The starting design was a helical minibinder of 93 residues that lay with its second and third helices against its target, a hotdog fold thioesterase from Rhodocyclales. All structures and binding outcomes described here came from computation, not from experiment.

Target sequence: MSEHPERAIVRRAIDEQLTALPVMTNPLAILLNMRILAARDAWVRIGYTPPECLTQGNQVVQGGIISAMLDFGMIFAAFSKVPADATLATVSQTTNYFRAASMGELTVEAELEKVGRRLINARASLFGPDNVLLASASAPIAVIPLPRA

Starting design: DIEDDFAELDDIISTGIFSDDFEKIAEAVYRLLQLVYKYAFRAVDQRDYNILFRLGRKLAVEGKLSEKEVRKIRKAARRLAKAVRRAIKEAAQ

Folding the sequences together gives this model.
Amino acid sequence: MSEHPERAIVRRAIDEQLTALPVMTNPLAILLNMRILAARDAWVRIGYTPPECLTQGNQVVQGGIISAMLDFGMIFAAFSKVPADATLATVSQTTNYFRAASMGELTVEAELEKVGRRLINARASLFGPDNVLLASASAPIAVIPLPRA
Amino acid sequence: DIEDDFAELDDIISTGIFSDDFEKIAEAVYRLLQLVYKYAFRAVDQRDYNILFRLGRKLAVEGKLSEKEVRKIRKAARRLAKAVRRAIKEAAQ
């Protein structure tokens, strides 16, 4: 039985006080140049530099990708608080888009609002240059026991 | 920029993959996978890709690899880099 890799990476970043840790747990994270910039219990800051292929062809990041970046942040914040024998599933997500997200360095900050045994409520914000708020999201996240195999 | 990607590929192999520093190996694996996705994913040997991805993930989780695992990453990375270089050349034409 093994711990979920995303939990392990988040715990490692917190416990070892790592910065700019590359997230290699899945292809989309790698493609987004996703890095844990800072993390503590119930909170993460994540950096991204999305490639042009994830834009609408005009150097503006596609809305579904914005939602994915916010979802990653909320999930990683949640992994900081769940036991090693759990995984997570986002139940739903509300994303609000305030301004266009141009290519470049983007940052998500995510935090937990409530940590329940079976459900975690999280929120995240996406920032562009000079900490301009571009989008936000909230989500209920289900806590699911890992199989004992 | 294609010229920058050629230079990055050379740096990934010469100074990253063959470093004694696990953080430098991890960064190099990360950058090589990004180039694979950009230029060559359907052209690369999937066994080499899977080795690089799986061991890269293990390296990120544990912060280290065994000597055998390092040798596996280096072999896979050399072959993937060759495929990426060929794909970059084709894209420049």

On the binder's second helix, Y30 rested among target P22, M24, I30, N33 and R35 and hydrogen-bonded to the backbone of target A29 and M34. Binder L33, Q34 and Y37 gathered around target I30, while binder E27 formed a salt bridge with target R35. On the third helix, binder F53 covered target T25, N26, P27 and I30, and binder R57, A60 and V61 faced the target helix bearing P5, A8, I9 and R12. This was the initial working design, replaced only when a variant was predicted to surpass it.

The variant R31N+G56V+R57E+E62I was predicted to be severely damaging. No reliable binding arrangement emerged. Binder R31 had sat near the like charge of target R35, but any relief from removing it was outweighed. Valine at binder position 56 may have crowded target M24, or glutamate may have poorly replaced R57 against target P5 and T25, though the effects could not be separated.

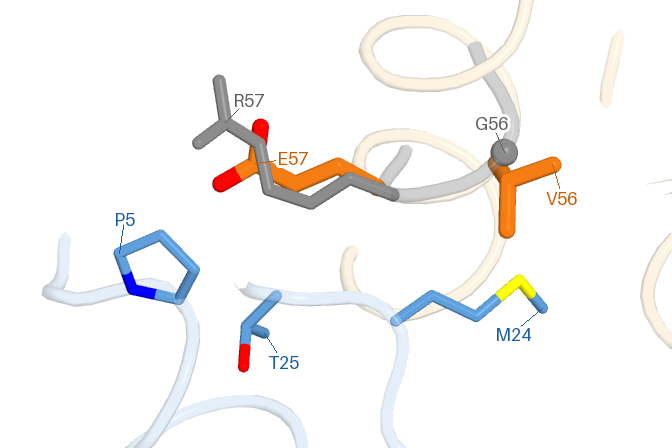
R57E and G56V are overlaid on the earlier pose near target P5, M24 and T25, with old side chains gray, new ones orange and target residues blue. In every panel, a dashed line is a polar contact in that particular model; only those that persist from model to model count as bonds in the text.

With D1S+A7D+Y49Q+A60F, predicted affinity decreased sharply, and the binder could not be placed with confidence. Binder A60 had fitted against target I9 and M24, where a phenyl ring might lack room. However, binder Y49, which grazed target P27, changed too, as did the noncontacting D1 and A7, so the cause remained open.

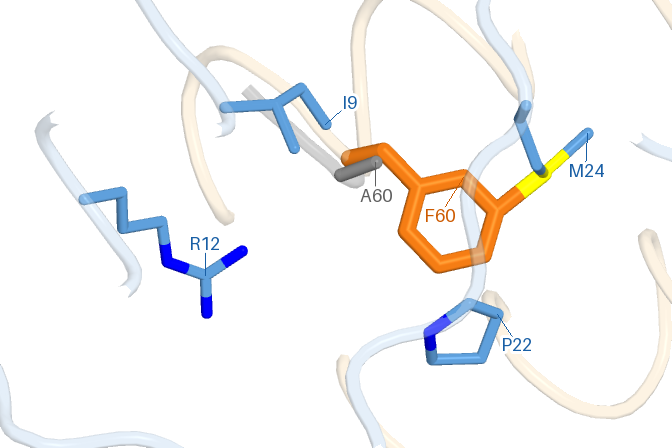
A60F is shown with target I9, R12, P22 and M24.

The single substitution G63E was predicted to be damaging. In a binder loop, glycine had only brushed target R12, whereas glutamate lay against it and formed a salt bridge. The new carboxylate also approached target E16, and binder Y30 traded its hydrogen bond to the target A29 backbone for one to N33. Charge repulsion or the loss of glycine's flexibility may have cost more than the salt bridge returned.

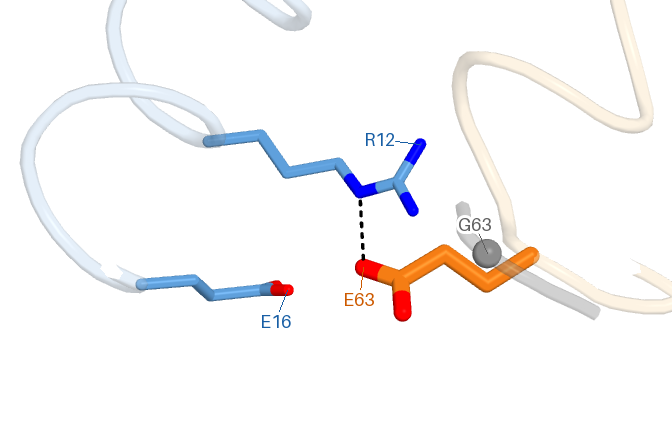
G63E is shown with target R12 and E16.

Y49F+G63S brought a large decrease in predicted affinity and left no dependable model of the complex. The binder lost a hydroxyl near target P27 and gained a small side chain near target R12. Both original contacts had been marginal and did not explain so large an effect.

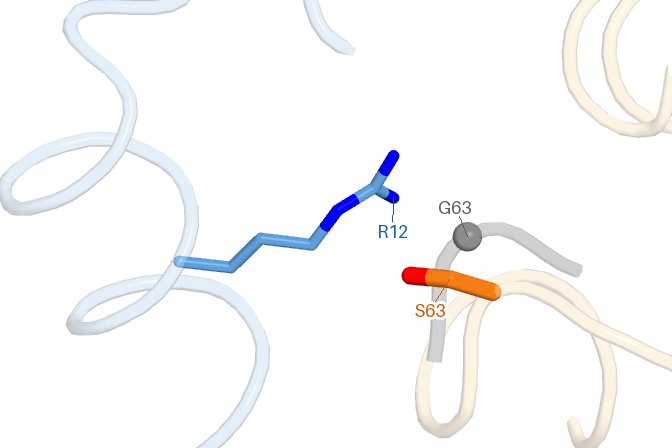
G63S is drawn beside target R12.

Predicted affinity decreased with L33F+L59I. Binder F33 kept the leucine's contact with target I30 and reached M24 as well, while position 59 still only skimmed target R12. Binder E23 gained a salt bridge to that arginine, but binder Q34 lost its packing against target I30 and its hydrogen bond to N33, and binder Y37 left target P27. The larger ring may have made its new contact at its neighbors' expense.

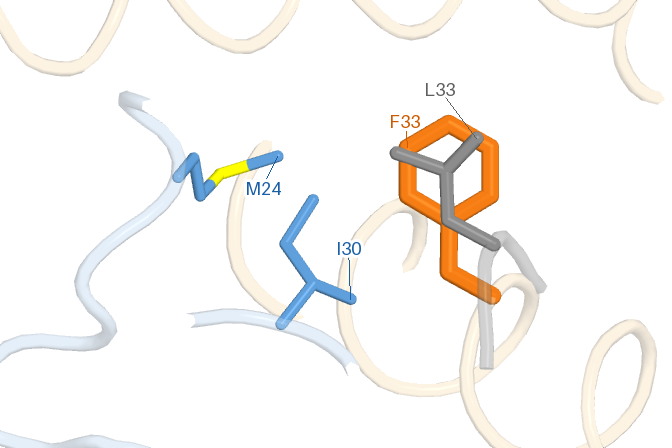
L33F is shown with target M24 and I30.

Y30E+Y37F was predicted to be highly damaging, with no trustworthy placement of the binder. Glutamate put a charge where the tyrosine ring had covered the nonpolar target residues P22, M24 and I30, a plausible source of the loss. Binder Y37, against target P27, I30 and L31, also lost its hydroxyl and could have contributed.

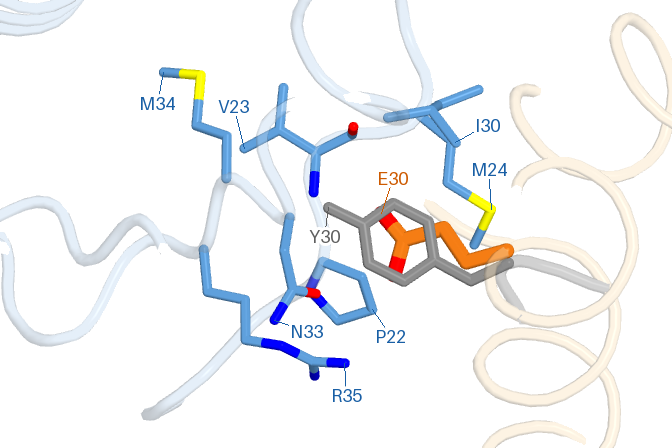
Y30E is overlaid on the earlier pose among target P22, V23, M24, I30, N33, M34 and R35.

A26G was predicted to be tolerated, with essentially no change. Alanine and glycine alike made only glancing contact from the second helix to target M24. Elsewhere, binder V29 met target M24 and binder F53 drew away from target T25. The starting design remained the working design.

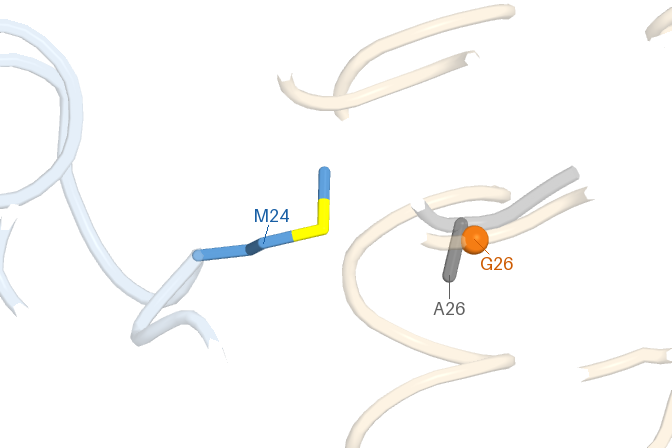
A26G is drawn beside target M24.

Y30F+R57K was predicted to be strongly advantageous and became the working design. Binder F30 retained the ring contacts with target P22, M24, I30, N33 and R35 while giving up the tyrosine's hydrogen bonds to the target backbone. Binder K57 lay against target P5 and T25 as arginine had, and binder V29 gained contact with target M24. Burying a hydroxyl means stripping it of water, so the lost bonds may not have repaid their cost. Neither substitution was tested alone, however, and the credit belonged to the pair.

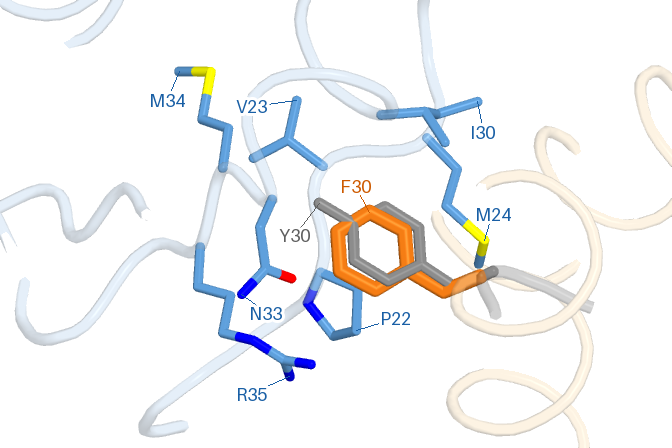
Y30F is shown among target P22, V23, M24, I30, N33, M34 and R35.

With V29Y+F30K+Y37K+F53S, predicted affinity decreased steeply, and the binding arrangement became uncertain. Binder F30, Y37 and F53 had all leaned on target I30, the latter two on P27 as well. Replacing their rings with charged or small polar groups probably dismantled this hydrophobic cluster, and tyrosine at binder position 29 added bulk beside target M24.

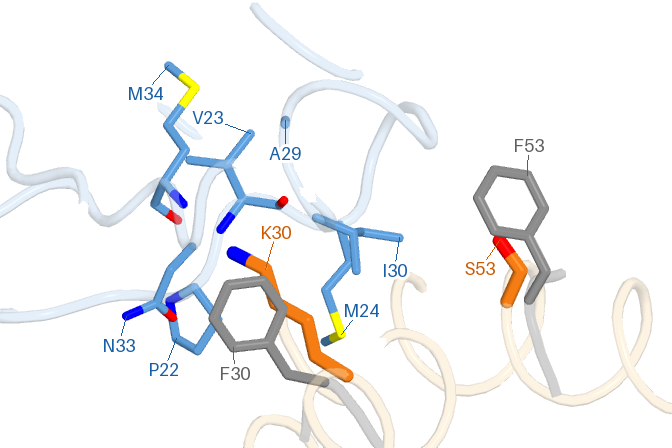
F30K and F53S are overlaid on the earlier pose with target P22, V23, M24, A29, I30, N33 and M34.

A60S increased predicted affinity and was carried forward. On the third helix, serine kept the alanine's backbone hydrogen bond to target R12, added hydrogen bonds to the backbone of target P22 and M24, and nestled against M24. Binder K57 also reached target M24, while binder V61 lost touch with target A8. Loops often expose unpaired backbone groups, and a small hydroxyl side chain appeared well suited to satisfying these.

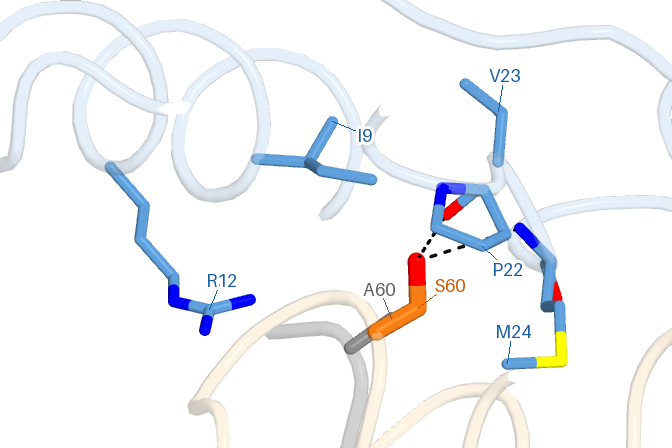
A60S is shown with target I9, R12, P22, V23 and M24.

Y49Q on its own was predicted to be severely damaging. Binder Y49 had only grazed target P27, and glutamine made no lasting contact. Binder V29 and S60 lost their packing against target M24, although binder F53 gained target T25, and binder S60 and T61's precursor V61 gained target I9. These shifts did not readily explain the size of the loss. The tyrosine may have supported the interface indirectly, which would also fit both earlier variants that replaced it.

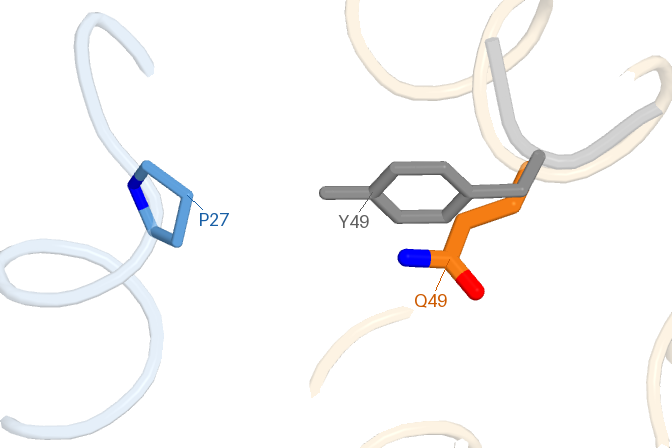
Y49Q is drawn with target P27.

E27K+L33K+F53M+V61Q caused a large decrease in predicted affinity, leaving no credible docked structure. Binder K27 put a positive charge where glutamate had paired with target R35, and binder K33 put one where leucine had met the nonpolar target I30. The binder also lost the F53 ring over target N26, P27 and I30 and the valine against target P5. Any of these changes could have contributed.

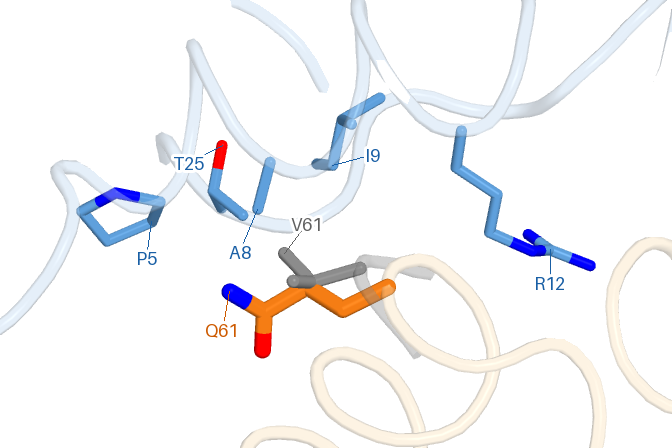
V61Q is shown with target P5, A8, I9, R12 and T25.

K57P+S60T was predicted to be damaging. Binder T60 kept the backbone hydrogen bond to target R12 but, despite its hydroxyl, lost those to target P22 and M24. Binder P57 stayed against target M24 and T25 but no longer reached P5, while binder V61 gained target A8 and I9. Threonine's extra methyl may have misdirected the hydroxyl, or proline may have distorted the third helix.

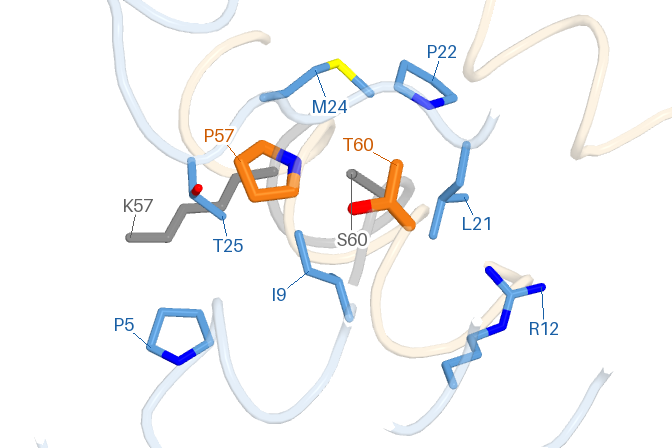
S60T and K57P are shown with target P5, I9, R12, L21, P22, M24 and T25.

K38L left predicted affinity about the same and was not adopted. On the second helix, leucine reached target L31 and P51, where lysine had made no stable contact, but binder K57 slipped away from target M24. Added hydrophobic contact thus gave no net predicted benefit here.

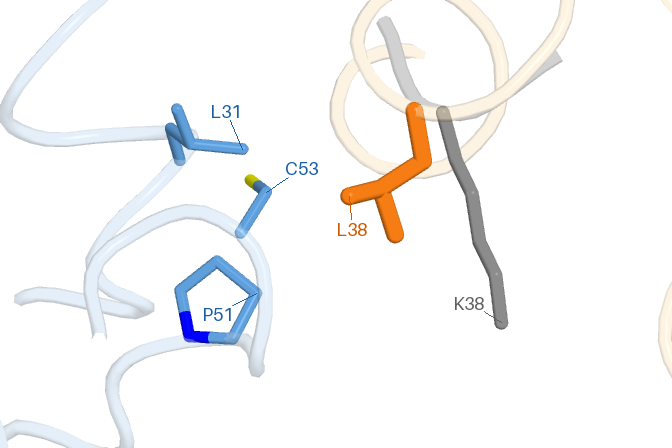
K38L is drawn with target L31, P51 and C53.

D21N+E27W+V61T+I88M was predicted to be advantageous, and all four substitutions entered the working design. Binder W27 exchanged the salt bridge with target R35 for packing across target A20, P22 and R35, as suits a broad ring that can lie against both proline and arginine. Binder T61 touched target A8 as well as P5, and the packing of binder S60 shifted from target M24 to I9. Binder positions 21 and 88 made no persistent target contact before or after, so W27 and T61 were the likelier contributors, though neither was isolated.

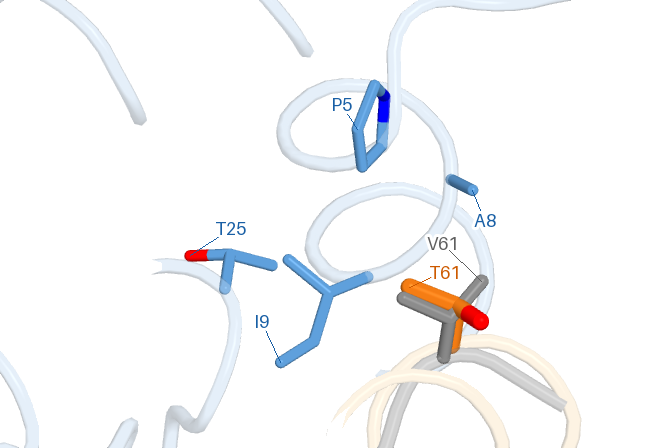
V61T is shown with target P5, A8, I9 and T25.

K89R was predicted to be tolerated, with no appreciable change, and was not retained. It preserved a positive charge on the binder's fourth helix, where neither side chain engaged the target.

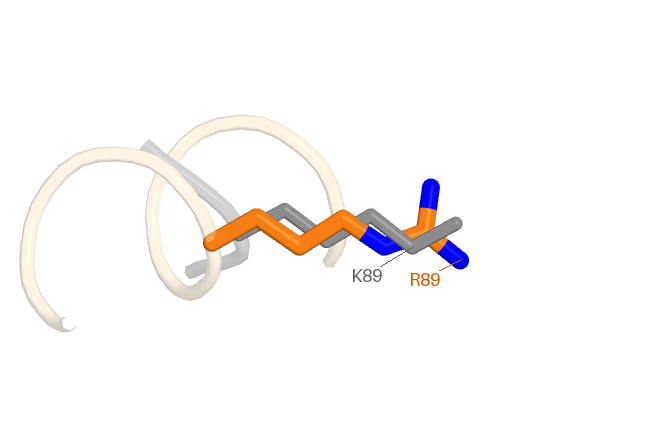
K89R is shown with no target residue near enough to draw.

The best design overall therefore carried D21N+E27W+Y30F+R57K+A60S+V61T+I88M. Its interface was modelled with confidence, and its predicted affinity was far above that of the starting design.

Final design: DIEDDFAELDDIISTGIFSDNFEKIAWAVFRLLQLVYKYAFRAVDQRDYNILFRLGKKLSTEGKLSEKEVRKIRKAARRLAKAVRRAMKEAAQ

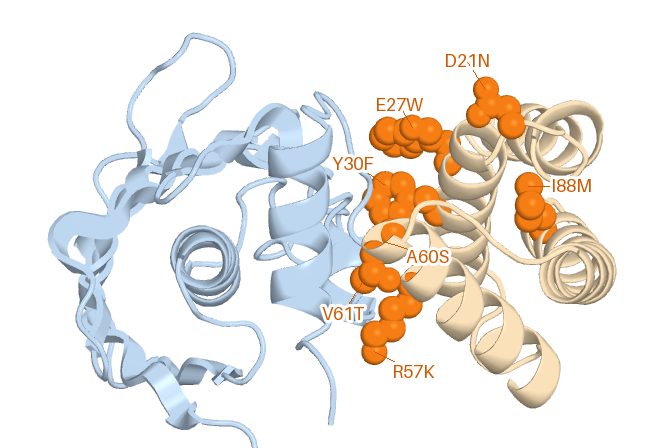
The final complex is shown with the target pale blue, the binder pale orange and the side chains that differ from the start as orange spheres.

Taken together, the predictions favored a binder that covered the target surface around P22, M24, P27 and I30 with aromatic and aliphatic side chains. Binder F30 lay at the center, with V29, L33, Y37 and F53 extending the patch, W27 reaching target A20 and R35, and Q34 hydrogen-bonding to target I30 and N33. On the third helix, the clearest single gain came from a serine at position 60 that bonded to the target's loop backbone, flanked by lysine at 57 and a compact threonine at 61 against target P5. The predictions also favored keeping binder Y49 and G63, despite their sparse contacts. They disfavored variants that put charges into the hydrophobic patch, added bulk at binder positions 33, 56 or 60, or placed proline at 57, although these changes were seen only in combination with others.